# Recognizing a charged loop surface on uroporphyrin-III C-methyltransferase

A surface rich in loops, arginines and lysines poses a mixed chemical problem. Its charges and exposed backbone groups are already well solvated, so a binder must compensate for the water it displaces while also fitting the nonpolar groups between them. Bacterial uroporphyrin-III C-methyltransferase presented such a site to a 64-residue helical minibinder.

Target sequence: MSKIALKRAYEQADKDDGCRILVDRLWPRGIKKEDAAIDEWLKEIGPSNELRKWFGHDSEKWPEFRKRYFQELEKNPEAVEPLTEIAKNQRQVTLIFSAKDSEHNNAVVLKEYLEEKLSS

Starting binder: QFNLTDYELEDAANYRIFREVAKLPDIPEIKRLEDEFYDALEYVDYRAARRAYRELIRELRKAQ

Every structure and binding effect described here was computed, not measured. Each mutant was compared with the template, meaning the best design up to that point. Edits always refer to the binder, and target residues are identified as such.

## 1. Y7F/E42F

Binder Y7 had no lasting target contact, while E42 lay against target H57 and hydrogen-bonded to it. Predicted binding was far weaker. The mutant could not be placed reliably on the target, so its contacts were unknown and neither edit could be singled out.

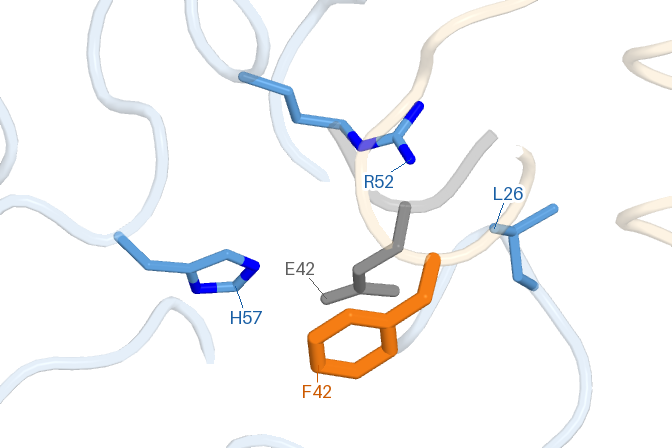
E42F near target L26, R52 and H57, with the mutant laid onto the template's pose (old side chain gray, new one orange, target residues blue). Here and below, any dashes link polar atoms that lie close in one sampled model; a bond that most other predictions lack is treated as absent in the text.

## 2. E42V

Valine replaced the same glutamate, the partner of target H57. The mutant ranked lower. V42 only grazed target L26 and H57, and binder Y15 lost its packing on target W41. Losing the hydrogen bond probably mattered in this template.

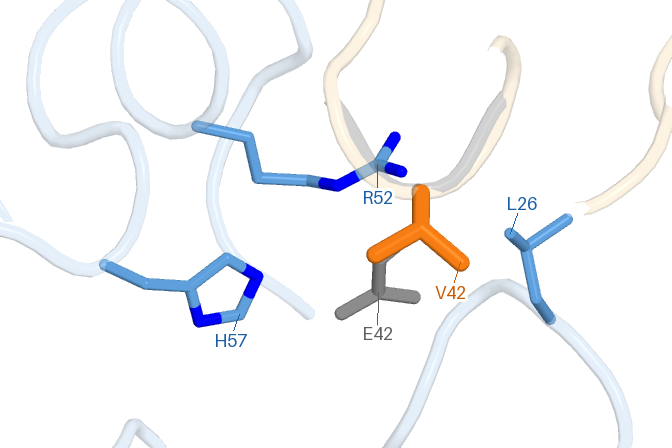
E42V beside target L26, R52 and H57.

## 3. Y7T/L41N

Binder Y7 lacked a regular partner, and the backbone of L41 hydrogen-bonded to target R52. The pair came out behind in the prediction. N41 kept that bond and T7 remained unengaged, but binder E34 lost its hold on target R29. Contacts at the edited positions did not explain the result.

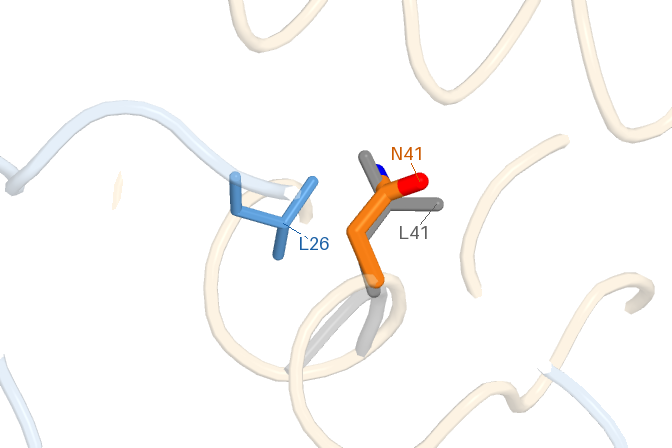
L41N beside target L26.

## 4. D35T

Binder D35 formed a salt bridge with target R29. Threonine was expected to hurt binding. It hardly reached the arginine, and a neutral hydroxyl was probably a poor substitute for a carboxylate facing that positive charge.

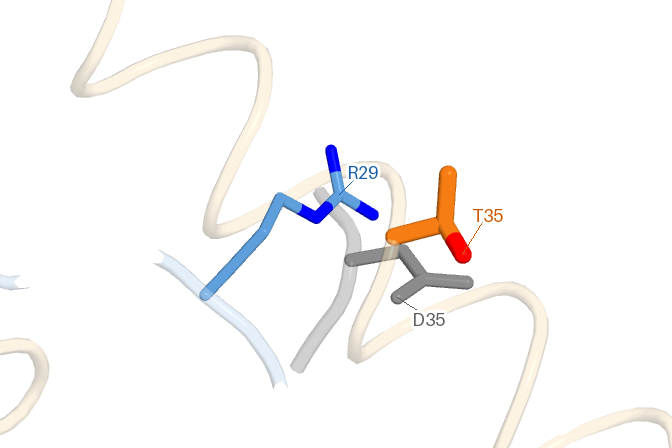
D35T beside target R29.

## 5. E34Y

Binder E34 also formed a salt bridge with target R29 and rested against it. With tyrosine, predicted binding was far stronger, and the mutant became the template. Y34 kept the packing without the charge pair. Binder F18 now met target W27, while binder Y38 gained contact with target L26 and a hydrogen bond to the target W27 backbone. An aromatic face suits arginine's flat, cationic end, and this ring may also have seated the other aromatics better against the loop.

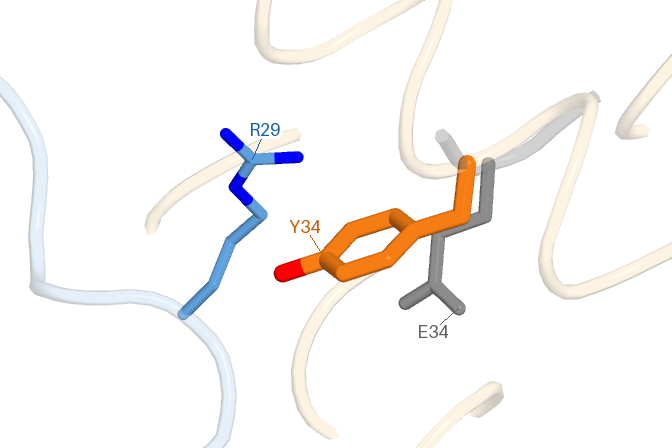
E34Y beside target R29.

## 6. E10L

Binder E10 lay against target R25 and L26 and formed a salt bridge with target R52. The leucine mutant ranked higher and was carried forward. L10 found no lasting partner. Binder Y15 gained contacts with target W27, K32 and the K33 backbone, while binder N14 lost several of its own. Any benefit seemed to arise from this rearrangement.

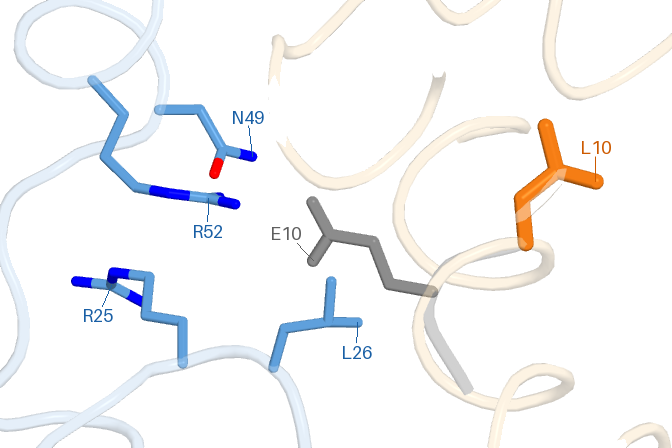
E10L among target R25, L26, N49 and R52.

## 7. R19Y/D39E

Binder R19 touched target K32 and formed a salt bridge with target E34, while binder D39 paired with target R29. The prediction put this mutant far behind. E39 preserved its salt bridge, but Y19 lay against target K33, and binder Y15 lost its recently acquired contacts. The missing arginine charge was a plausible cause, although this pair alone could not establish it.

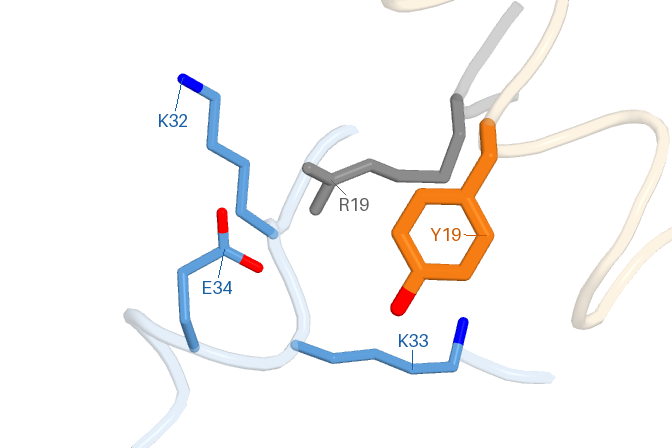
R19Y near target K32, K33 and E34.

## 8. F37L

Binder F37 made no sustained contact with the target. Leucine there weakened predicted binding. L37 was equally unengaged, yet binder Y15 and R19 both drew away from target K32, and binder E42 lost a salt bridge to target R29. The effect was presumably indirect.

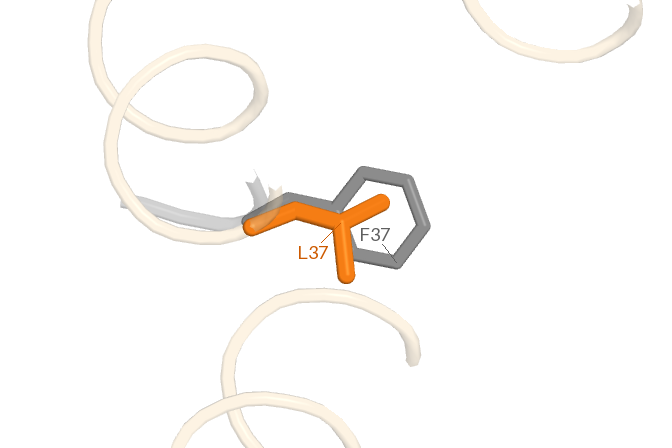
F37L, with no target residue near enough to be drawn.

## 9. Y38L

Binder Y38 rested on target L26, P28 and R29 and hydrogen-bonded to the backbone of target W27 and R29. The mutant ranked far lower. No dependable bound arrangement emerged. Leucine has neither a broad ring nor a hydroxyl, so it probably removed both means of gripping the loop.

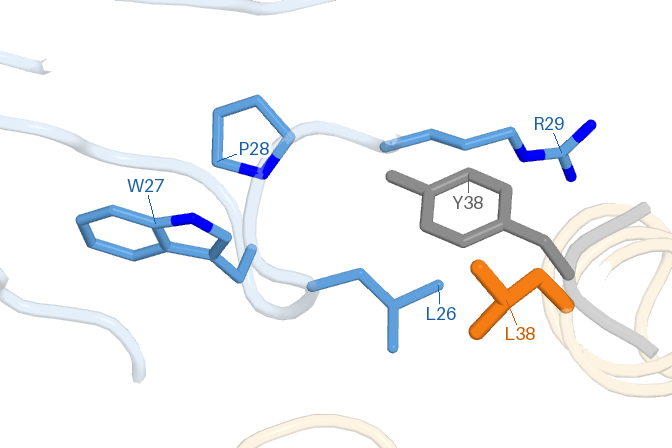
Y38L with target L26, W27, P28 and R29.

## 10. D6F/Y38W

Binder D6 had no regular partner, while Y38 held the target loop from L26 to R29. Together the edits were expected to hurt greatly. F6 reached target N49. W38 lay on the loop and kept the bond to the target W27 backbone, but lost target P28 and the bond to target R29. The larger ring may have fitted poorly, though F6 could have contributed.

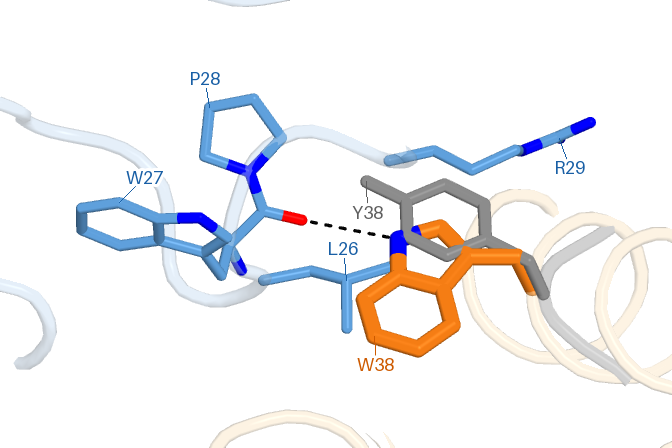
Y38W with target L26, W27, P28 and R29.

## 11. R19Y

The arginine that touched target K32 and paired with target E34 was now replaced alone. Predicted binding was much weaker. Y19 merely brushed target K33, and binder Y15 lost the same contacts as in mutant 7. R19Y was thus sufficient for a large loss, probably because tyrosine could not replace the salt bridge in this pose.

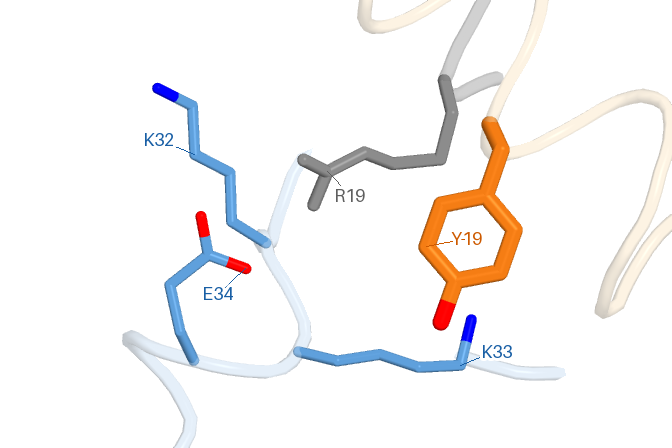
R19Y as a single edit near target K32, K33 and E34.

## 12. L10E/F37L

Neither L10 nor F37 of the binder had a lasting target contact. Restoring the glutamate alongside L37 came out ahead in the prediction, and both edits entered the template. The binder shifted on the target. E10 again met target L26 and paired with target R52, binder D11 paired with target K43, and binder N14 recovered target W41 and the R25 backbone. L37 still had no steady partner.

Taken separately, mutants 6 and 8 had argued against both edits. Their combination may have favored a different seating, in which the glutamate was useful.

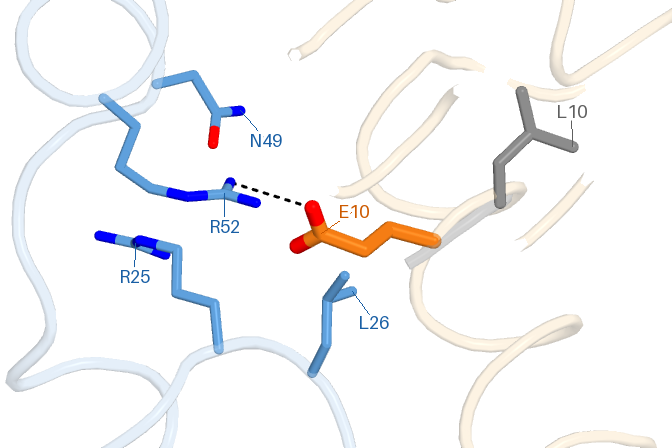
L10E among target R25, L26, N49 and R52, with the old binder laid onto the new pose.

## 13. E20M

In the shifted pose, binder E20 lay along target K33 and formed a salt bridge with it. Methionine ranked far lower. M20 had no persistent contact, and binder R19 lost its packing on target W27 and K33. The glutamate had probably offset repulsion between that lysine and binder R19 and K23.

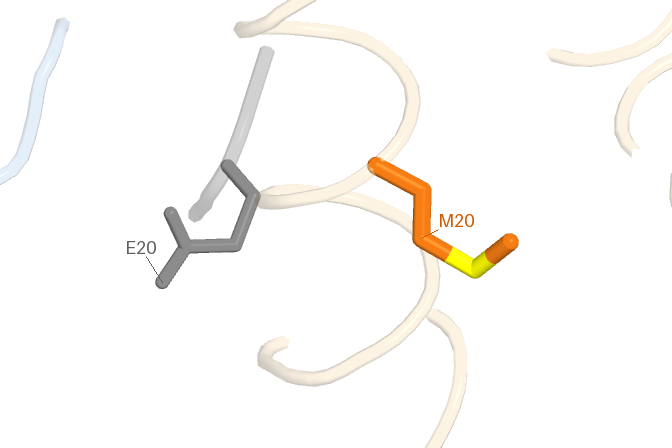
E20M, with the old binder laid onto the new pose and no target residue near enough to be drawn.

## 14. E20F

Phenylalanine replaced the same partner of target K33. Predicted binding was weaker. F20 did not engage the target either, again suggesting a need for negative charge. Binder R19 kept its packing this time, which may explain the smaller penalty.

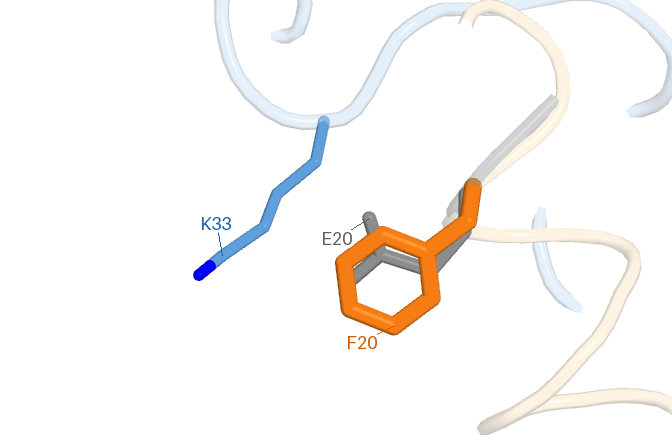
E20F near target K33.

## 15. Y15F/Y38M

Binder Y15 rested on target W41 and K43, and Y38 spanned target L26 through R29. The mutant fell far behind in the prediction. F15 touched target K33 and W41, while M38 retained only target L26 and R29, without hydrogen bonds. The edits were not separated, but the loss was consistent with the other replacements of Y38.

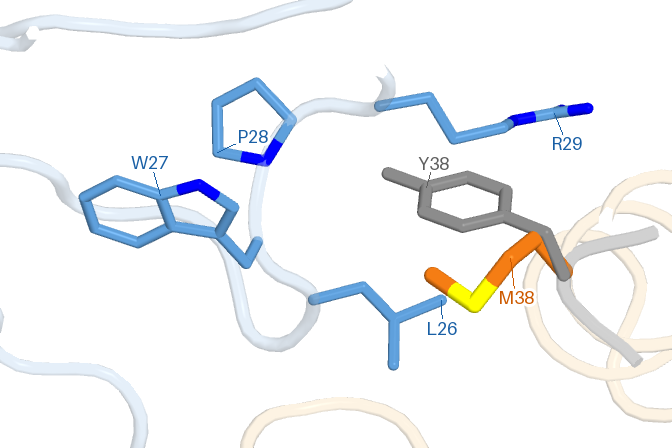
Y38M with target L26, W27, P28 and R29.

## 16. Y43Q

Binder Y43 covered target G56 and H57. Predicted binding was essentially unchanged, and the template was retained. Q43 only skimmed target K53, and binder E42 lost its hydrogen bond to target H57. This part of the interface apparently contributed little in this pose.

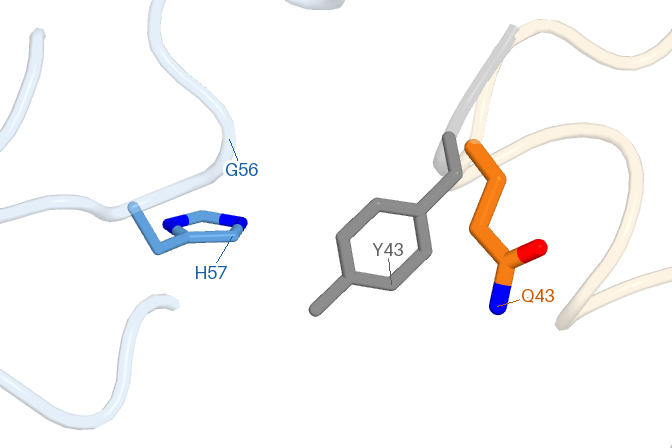
Y43Q near target G56 and H57.

## 17. N14F/E20R

Binder N14 hydrogen-bonded to the backbone of target R25 and W27 and touched target L26 and W41, while binder E20 paired with target K33. The edits were expected to hurt severely. F14 lay against target W27, K33 and W41 without those bonds, and R20 found no partner. Unsatisfied backbone groups and charge reversal were both plausible causes, and removing E20 had already been costly alone.

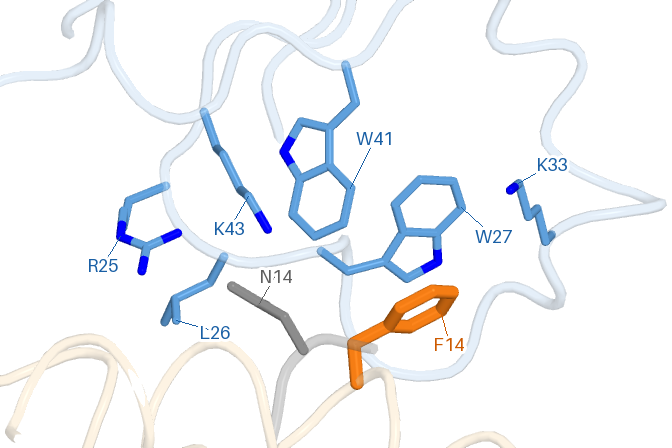
N14F among target R25, L26, W27, K33, W41 and K43.

## 18. D11E/E42V

Binder D11 formed a salt bridge with target K43, and E42 hydrogen-bonded to target H57. The mutant ranked about level and was not adopted. E11 kept the bridge, while V42 made only glancing contact with target L26, R52 and H57. Given the penalty in mutant 2, either the hydrogen bond mattered less in this template or E11 compensated.

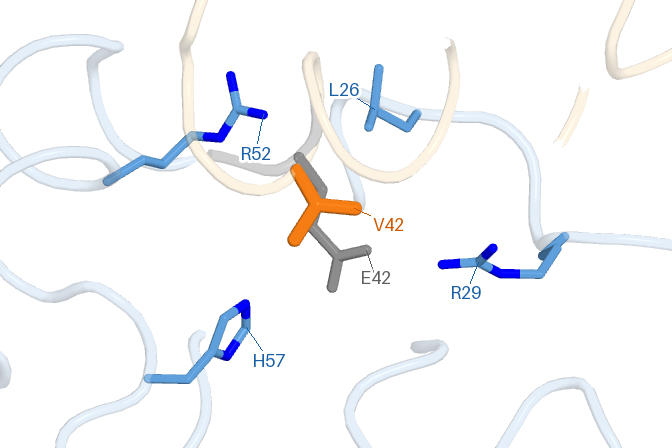
E42V near target L26, R29, R52 and H57.

## 19. F18H/L41V

Binder F18 lay against target W27, while L41 touched target L26 and bonded through its backbone to target R52. Predicted binding was far weaker. V41 preserved both interactions, but H18 left the tryptophan and scarcely reached target I31 and K33. Binder D11 also lost its salt bridge. Lost aromatic packing was a likely cause, although neither edit was tested alone.

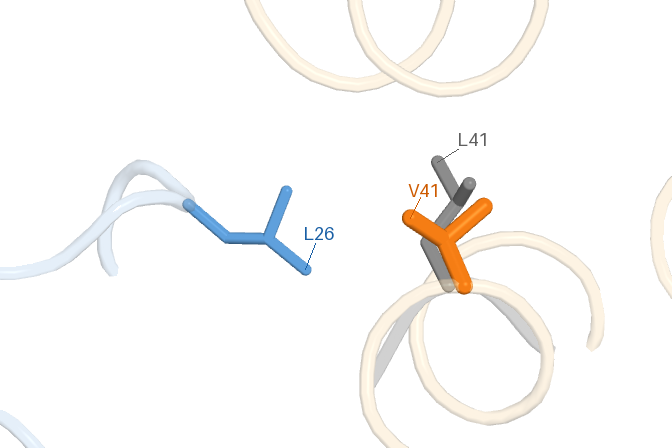
L41V beside target L26.

## What the predictions favored

The best design was mutant 12, which ranked far above the start and differed from it only by E34Y/F37L.

Final binder: QFNLTDYELEDAANYRIFREVAKLPDIPEIKRLYDELYDALEYVDYRAARRAYRELIRELRKAQ

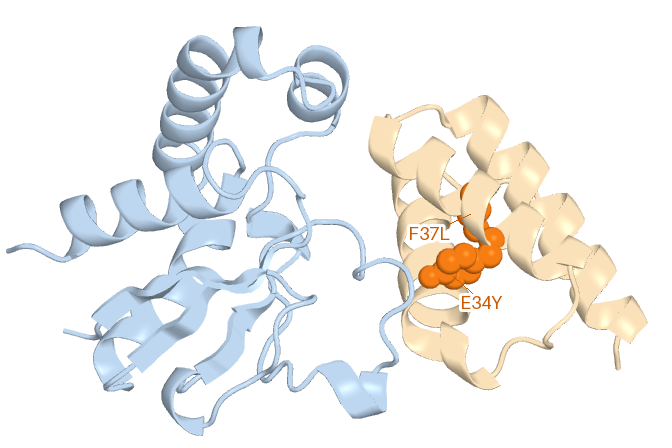
The final complex, with the target pale blue, the binder pale orange and the side chains changed by E34Y/F37L as orange spheres.

The predictions favored aromatic side chains around the target loop from L26 to G30. Binder Y38 combined broad packing with hydrogen bonds to the loop's backbone, and every mutant lacking it ranked far lower. Binder Y34, the clearest single gain, lay on target R29 and in the final pose also bonded to the target G30 backbone. A nonpolar ring at binder position 18 and a small hydrogen-bonding amide at position 14 appeared useful too, though that evidence came from paired edits.

Around this center, the predictions favored carboxylates facing the target's basic residues, most clearly binder E20 opposite target K33 and binder D35 opposite target R29. Uncharged replacements there were best avoided, as was tyrosine in place of binder R19, at least in the pose where it was tested. Binder position 43 tolerated glutamine, and preferences at positions 10, 37 and 42 depended on the accompanying sequence. A salt bridge alone did not make a residue the preferred choice, as position 34 showed, and each side chain had to be judged together with the pose it supported.